The starting design was a 64-residue minibinder against guanylate kinase from Capnocytophaga, whose sequence here may represent a single domain.

Target: MATIGRKGDFGYLNDNLLELQKEKDWLFITEDTSLINKYHFKKYDYYYGLVIKNTKITSAYSIYYYALYKGLKFFVENVIKNDIFILCPLEEAMIFFNDFPKQGYDPIYEIKESEVTDVWEERTPIKGFKFEEEPIVYLKKNGVWLVEH

Starting design: GPKHPPEIVPNPEGGEALRFDVTDLTPEEVQDMVDWYVAKNRRMELVFEDGRWYLDVEKPHFRR

Predicted structure:
């Protein structure tokens, strides 16, 4: 299965890595009933949430996925049908290619995963949280999947 | 629609935005773009700079 992980914001509640949601305040979000009961998560319409306080700052980061196509870096918006990468160009690709197909007004490519040589995860800091730089985590490198696909 | 591909510019709130030059678009054409992006829950800003009008649209899921 040629899929990527879930992009978004993540933070640690003790040793538990959980999705974060920003409303007025930052919230941990989970469906794990043991965590909900242990930490007294509040029921919202569509999820269980736990408001965090700034004085309980934990490490957190955003996860995004990128791909190398024809030697240029693209942001991976999504993977559909398990093998079609929806690639959004970054600045270098916008300069090099000048006639992108559009999704509405957005420039994108729809590319078979076999034409993508590298796929990797990047973690970026979230303002207000501790962040330790981590190595880039490759899912595919030089045409070879490093994870189950 | 827009006459030129967008440029990628920094977003003041973090991340990047697509910058469309909309100077030569009719008000209806600009409204069509805005309506499309509003339906996609994308933040936008209309910017006047160096004698030209730009519609800056946050890139999808690139940064918060």
């Amino acid at each position: 299965m040629a899929t990527i992980g879930r992009k978004g914001d993540f933070g640690y509640l003790n040793d538990n890595l959980l999705e974060l949601q920003k409303e007025k305040d930052w919230l941990f979000i989970t469906e794990d009933t043991s965590l909900i009961n242990k930490y007294h998560f509040k029921k919202y319409d569509y999820y269980y949430g736990l408001v965090i306080k700034n004085t309980k700052i934990t490490s957190a980061y955003s996860i995004y996925y990128y791909a190398l196509y024809k030697g240029l870096k693209f942001f991976v918006e999504n993977v559909i049908k398990n093998d079609i990468f929806i690639l959004c160009p970054l600045e270098e690709a916008m300069i090099f290619f000048n006639d992108f197909p559009k999704q509405g007004y957005d420039p994108i490519y729809e590319i078979k995963e076999s034409e993508v040589t590298d796929v990797w995860e990047e973690r970026t800091p979230i303002k207000g949280f501790k962040f330790e730089e981590e190595p880039i985590v490759y899912l595919k490198k030089n045409g070879v999947w490093l994870v189950e696909h | 629609g827009p006459k030129h591909p967008p440029e990628i510019v920094p977003n003041p709130e973090g991340g990047e935005a697509l910058r469309f030059d909309v100077t030569d678009l009719t008000p209806e054409e600009v409204q069509d773009m805005v309506d499309w992006y509003v339906a996609k829950n994308r933040r936008m800003e209309l910017v006047f700079e160096d004698g030209r009008w730009y519609l800056d649209v946050e890139k999808p899921h690139f940064r918060r």

The binder's P2, F20, M33, W36 and Y37 gathered around Y105 in a target loop, while its Y37 and R42 made polar bonds to the target's D106. Binder P6 and I8 lay against the target's helical M94, and binder H61 and F62 met the strand residue F75. All structures and binding outcomes here are computed estimates, not measurements.

## Trial 1

After P to D at position 6 and R to L at position 63, the interface was predicted to be less stable. Both are loop positions. P6 had rested on the target's M94 and P107, whereas R63 only grazed the target. The variant could not be placed reliably, but a carboxylate would plausibly suit that nonpolar patch poorly.

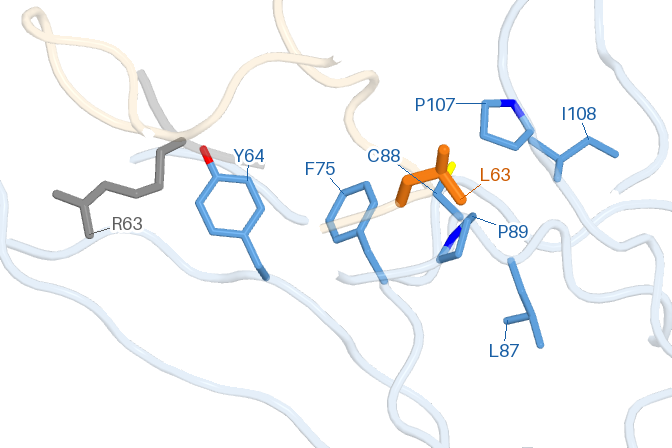
R to L at position 63, overlaid on the earlier pose near target Y64, F75 and C88, with the old side chain gray, the new one orange and target residues blue. Throughout, dashed lines are the polar contacts of just the one model drawn; the discussion ignores those that don't recur across predictions.

## Trial 2

Changing G to M at position 1 and I to P at position 8 improved predicted binding. M1 reached the target's K102 and Y105, where glycine had made no lasting contact. In the first strand, P8 kept isoleucine's contacts with target E91 and M94 but lost L90. The added terminal contact may have helped, though neither mutation was tested alone. Both were carried forward.

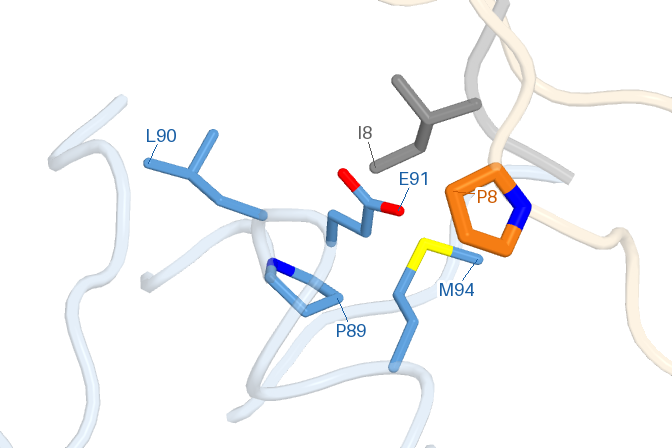
I to P at position 8, with target P89, L90, E91 and M94.

## Trial 3

With E to R at position 16 and P to S at position 60, predicted affinity fell far below the running best. Loop residue P60 had lain against the target's F75, and E16, in the second strand, sat near the like-charged target E91. Reversing that charge might have seemed attractive, but no dependable binding arrangement emerged.

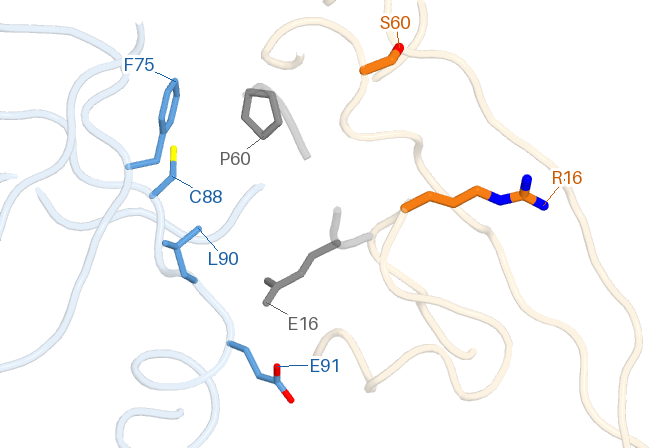
E to R at position 16 and P to S at position 60, overlaid on the earlier pose near target F75, L90 and E91.

## Trial 4

In the variant with E to A at position 7 and K to F at position 59, modelled recognition was poorer than in the running best. Position 7 stayed marginal. In the binder's last loop, F59 met the target's F75 and L90 but lacked lysine's hydrogen bond to the P89 backbone. The binder shifted, and its P6 lost target P107. The new nonpolar contacts may not have repaid these losses.

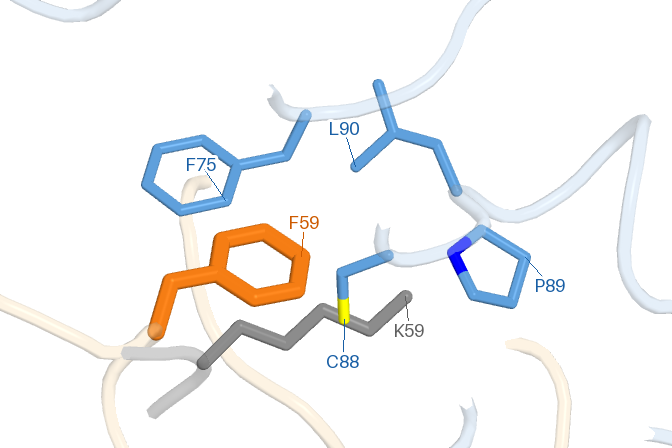
K to F at position 59 beside target F75, P89 and L90, with the old binder overlaid on the new pose.

## Trial 5

H to Y at position 4 and K to Y at position 59 appeared to help predicted binding. Neither residue at position 4 engaged the target consistently. Y59 lay against target F75, C88 and L90 while retaining the hydrogen bond to the P89 backbone, suggesting that this site rewards a ring that can also donate a hydrogen bond. Binder P8 also gained target L90, and binder R64 formed a salt bridge with target E19. Both mutations were kept.

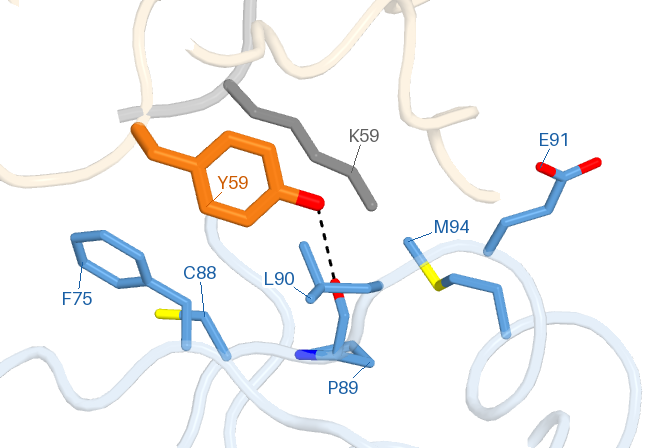
K to Y at position 59, with target F75, C88, P89 and L90.

## Trial 6

After P to F at position 6, Y to F at position 37 and R to K at position 42, the modelled interface was far less stable. The binder adopted a different pose: F6 moved to the target's K43 and Y46 to Y48, helix residue F37 to Y46, and loop residue K42 to E19. Losing both the tyrosine's hydrogen bond and the arginine's salt bridge to target D106 may have released the original anchor.

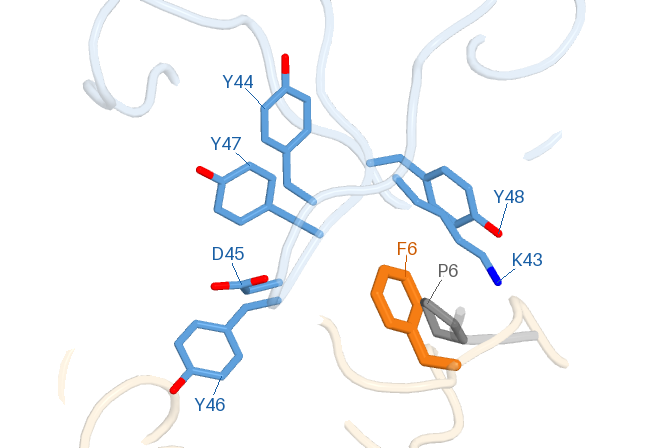
P to F at position 6 near target K43, Y46, Y47 and Y48, with the old binder overlaid on the new pose.

## Trial 7

Changing L to F at position 18 and Y to L at position 37 caused a large decline in predicted binding. L18, in the second strand, had only skimmed the target's M94, D106 and P107, while Y37 had contacted Y105 and bonded to D106. No reliable pose was found. Leucine lacks the hydroxyl for that bond, although added bulk at position 18 could also have mattered.

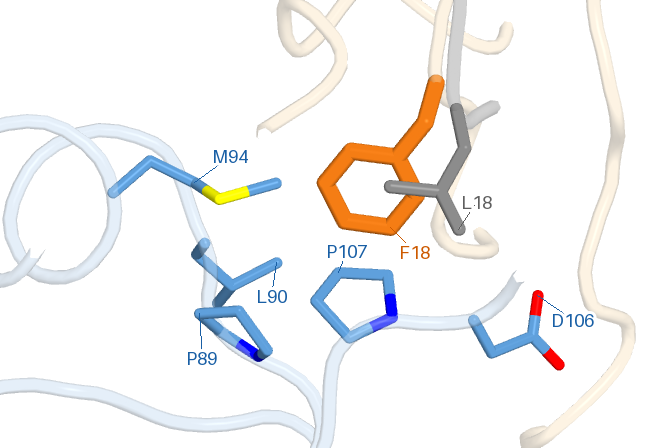
L to F at position 18, overlaid on the earlier pose near target M94, D106 and P107.

## Trial 8

With E to K at position 7, P to R at position 60 and R to N at position 63, predicted affinity rose above the running best. R60 exchanged proline's contacts with target E77 and C88 for a salt bridge to D9 and a hydrogen bond to Y64. Binder K7 and N63 only brushed target E91 and Q21, respectively, making the new charge pair the likeliest contributor. All three mutations were carried forward.

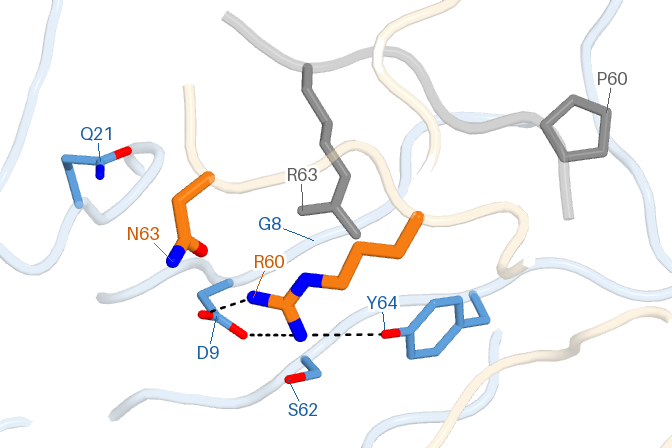
P to R at position 60 and R to N at position 63 near target D9, Q21 and Y64, with the old binder overlaid on the new pose.

## Trial 9

In the variant with R to H at position 42 and R to W at position 60, modelled recognition was much poorer. The arginines had paired with the target's D106 and D9, respectively. Mostly neutral histidine and uncharged tryptophan are poor substitutes in salt bridges, which may explain why the binder's placement became uncertain.

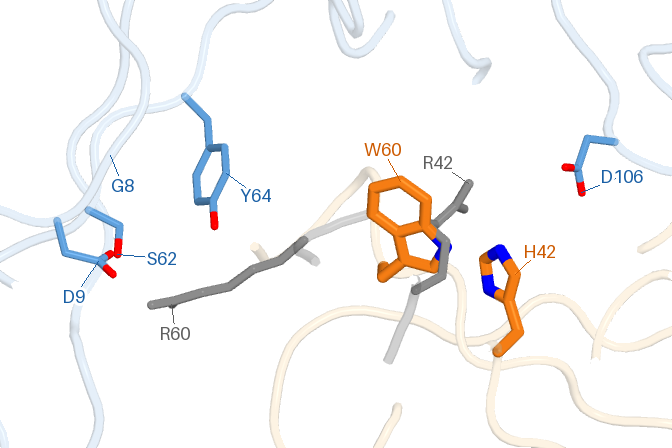
R to H at position 42 and R to W at position 60, with target D9, Y64 and D106.

## Trial 10

E to K at position 16 and Y to P at position 59 appeared to hurt predicted binding severely. In the running best, E16 hydrogen-bonded to the target's Y66 and lay along F75 and L90, while Y59 covered F75 and C88. The variant had no trustworthy pose. Lysine cannot accept a hydrogen bond as glutamate does, and proline offers far less surface than tyrosine, so either could have contributed.

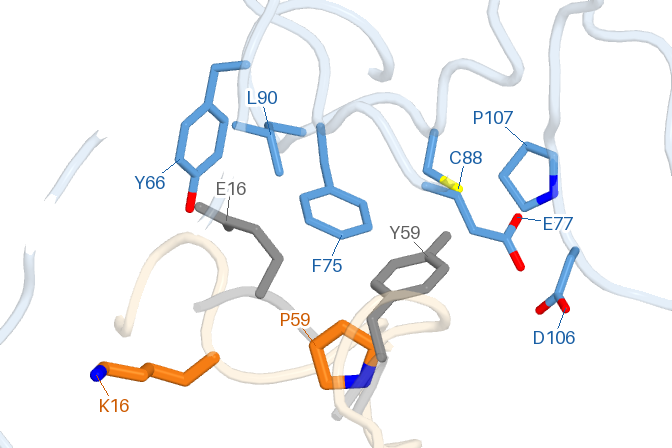
E to K at position 16 and Y to P at position 59, with target Y66, F75, C88 and L90.

## Trial 11

After E to D at position 13 and R to A at position 64, the interface was predicted to be far less stable. Loop residue 13 lost only a faint contact with target T124, but A64 gave up the salt bridge to target E19 and merely grazed K127. The binder shifted, and its E16 lost the bond to target Y66. The terminal arginine may therefore have helped hold the pose.

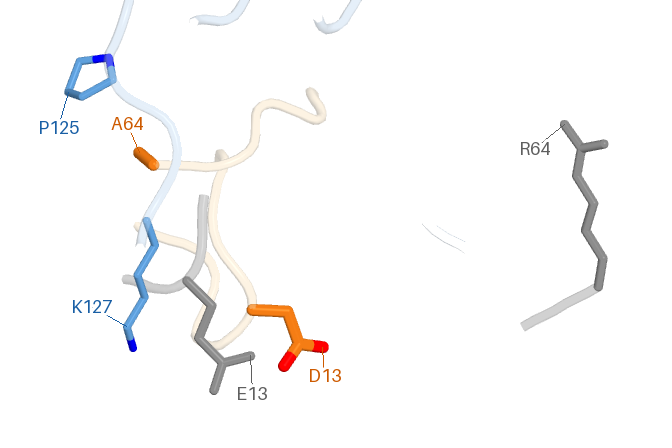
R to A at position 64 and E to D at position 13 near target P125 and K127, with the old binder overlaid on the new pose.

## Trial 12

Changing P to V at position 8 and L to M at position 25 lowered predicted binding. Loop position 25 made no regular target contact in either form. P8 had come to span target P89, L90, E91 and M94, whereas V8 retained only L90 and E91. The pose shifted and binder E16 lost target Y66, suggesting that proline's compact ring seated this strand better.

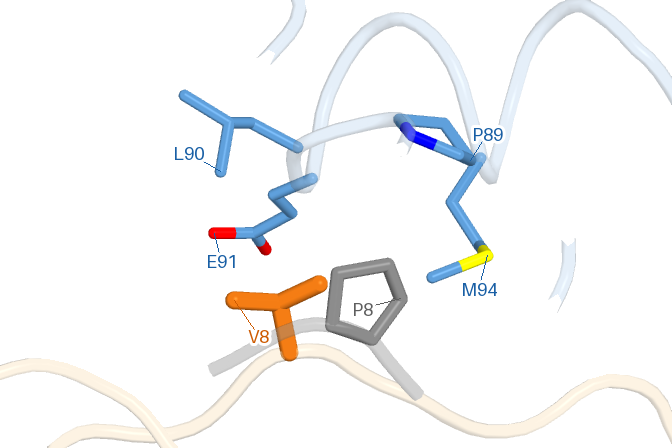
P to V at position 8, with target P89, L90, E91 and M94.

## Trial 13

With P to A at position 2 and P to N at position 8, predicted affinity dropped far below the running best. A2 lost proline's contact with target Y105. Like valine, N8 kept target L90 and E91 but lost P89 and M94, and the shifted binder's E16 left target Y66 and L90. A polar amide probably suited this largely nonpolar patch poorly, though position 2 may have added to the loss.

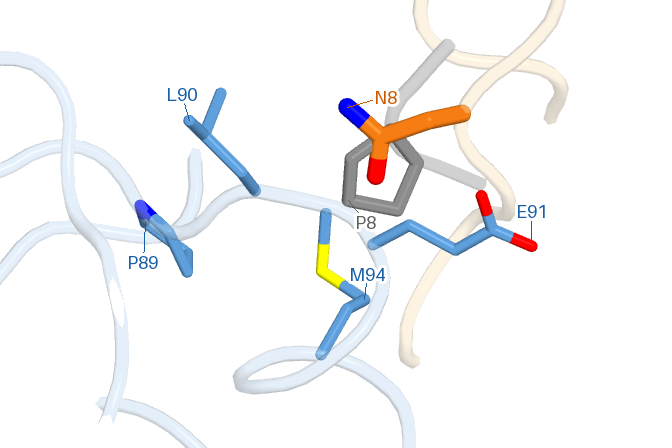
P to N at position 8, with target P89, L90, E91 and M94.

## Trial 14

In the variant with L to R at position 18 and R to Y at position 60, modelled recognition was far poorer. R18 traded leucine's contacts with target D106 and P107 for a hydrogen bond to the P89 backbone. Y60 lay against target F75, giving up the bonds to D9 and Y64. The pose shifted, and the new contacts apparently could not replace the old ones.

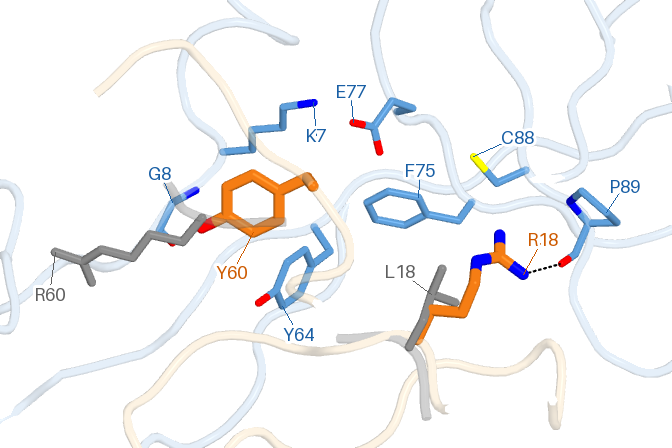
L to R at position 18 and R to Y at position 60 near target Y64, F75 and P89, with the old binder overlaid on the new pose.

## Trial 15

L to I at position 18 and W to Y at position 36 appeared to help predicted binding. I18 kept target P107 but lost D106. On the helix, Y36 retained tryptophan's contacts with target G104 and Y105 and now hydrogen-bonded to the Q103 backbone. Binder N63 also gained a hydrogen bond to target E19. These polar additions may account for the gain, and both mutations were kept.

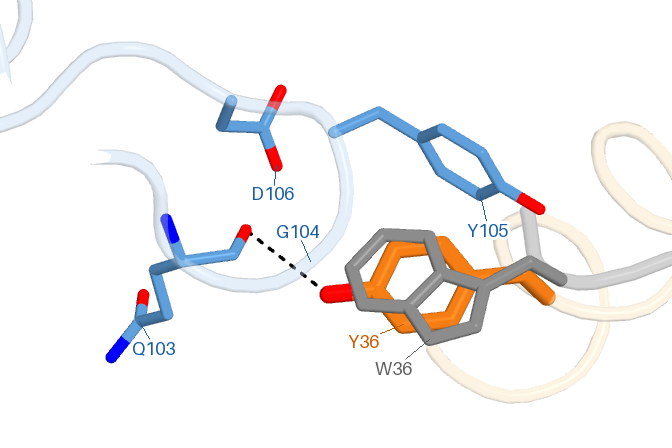
W to Y at position 36, with target Q103, G104, Y105 and D106.

## Trial 16

After P to R at position 2 and D to N at position 32, the modelled interface was less stable. R2 lost proline's light contact with target Y105, while helix position 32 remained at that residue's fringe. Binder M1 lost target Y105 and binder P6 lost M94, so the effect may have been indirect, through a loosened N-terminal loop.

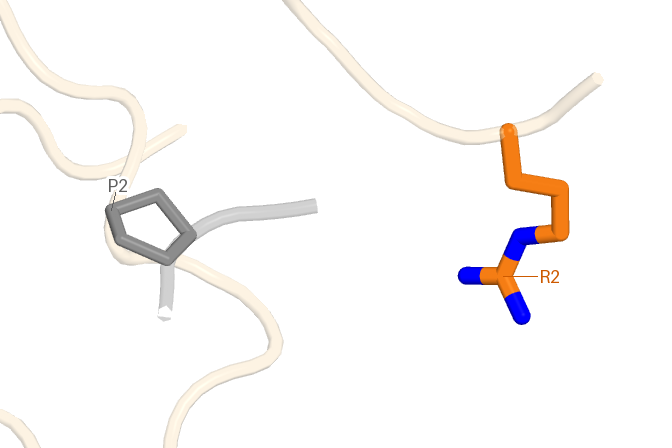
P to R at position 2, with the old binder overlaid on the new pose and no target residue close enough to draw.

## Trial 17

Changing R to E at position 42 and R to Q at position 64 caused a steep decline in predicted binding. R42 had paired with the target's D106, and R64 had paired with E19 while lying against Q21 and Y47. No convincing pose remained. Glutamate would be expected to repel D106, and neutral glutamine cannot form a salt bridge.

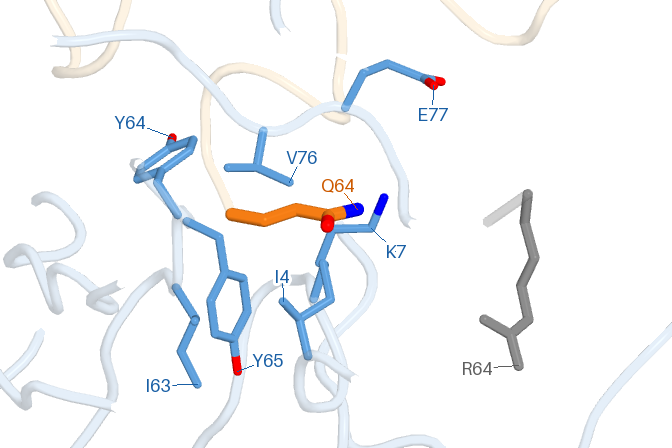
R to Q at position 64, overlaid on the earlier pose near target K7, Y64 and E77.

## The final design

The best design overall came from trial 15 and carried the mutations of trials 2, 5, 8 and 15. It was predicted to bind far better than the start, with a confidently modelled interface.

Final design: MPKYPPKPVPNPEGGEAIRFDVTDLTPEEVQDMVDYYVAKNRRMELVFEDGRWYLDVEYRHFNR

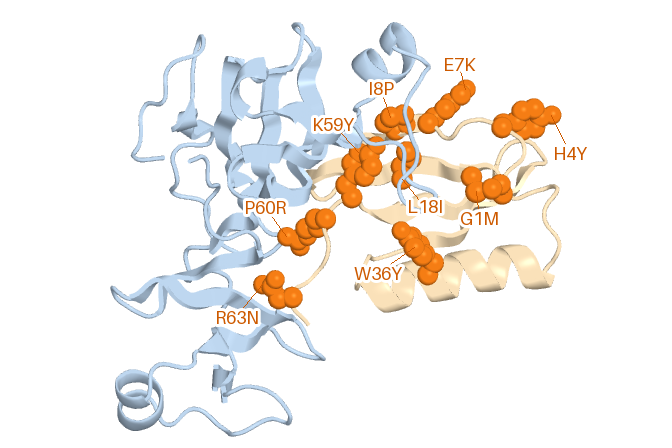
The final complex, with the target pale blue, the binder pale orange and side chains that differ from the start as orange spheres.

Because mutations always came in groups, preferences at single positions remain inferences. The predictions favored arginines at binder positions 42, 60 and 64, paired with the target's D106, D9 and E19. They also favored tyrosines that combined ring contact with a hydrogen bond: position 36 to the target's Q103 backbone, 37 to D106, and 59 to the P89 backbone beside F75.

Compact nonpolar side chains suited the target's P89 to M94 stretch and P107, with proline at binder positions 6 and 8 and isoleucine or leucine at 18. Binder M1, F20 and M33 surrounded target Y105, while binder E16, H61 and N63 hydrogen-bonded to target Y66, E77 and E19, respectively.

The predictions argued against replacing those three arginines, removing the hydroxyl at position 37 or 59, putting a positive charge at 16, adding bulk at 18, or giving up the prolines at 2, 6 and 8.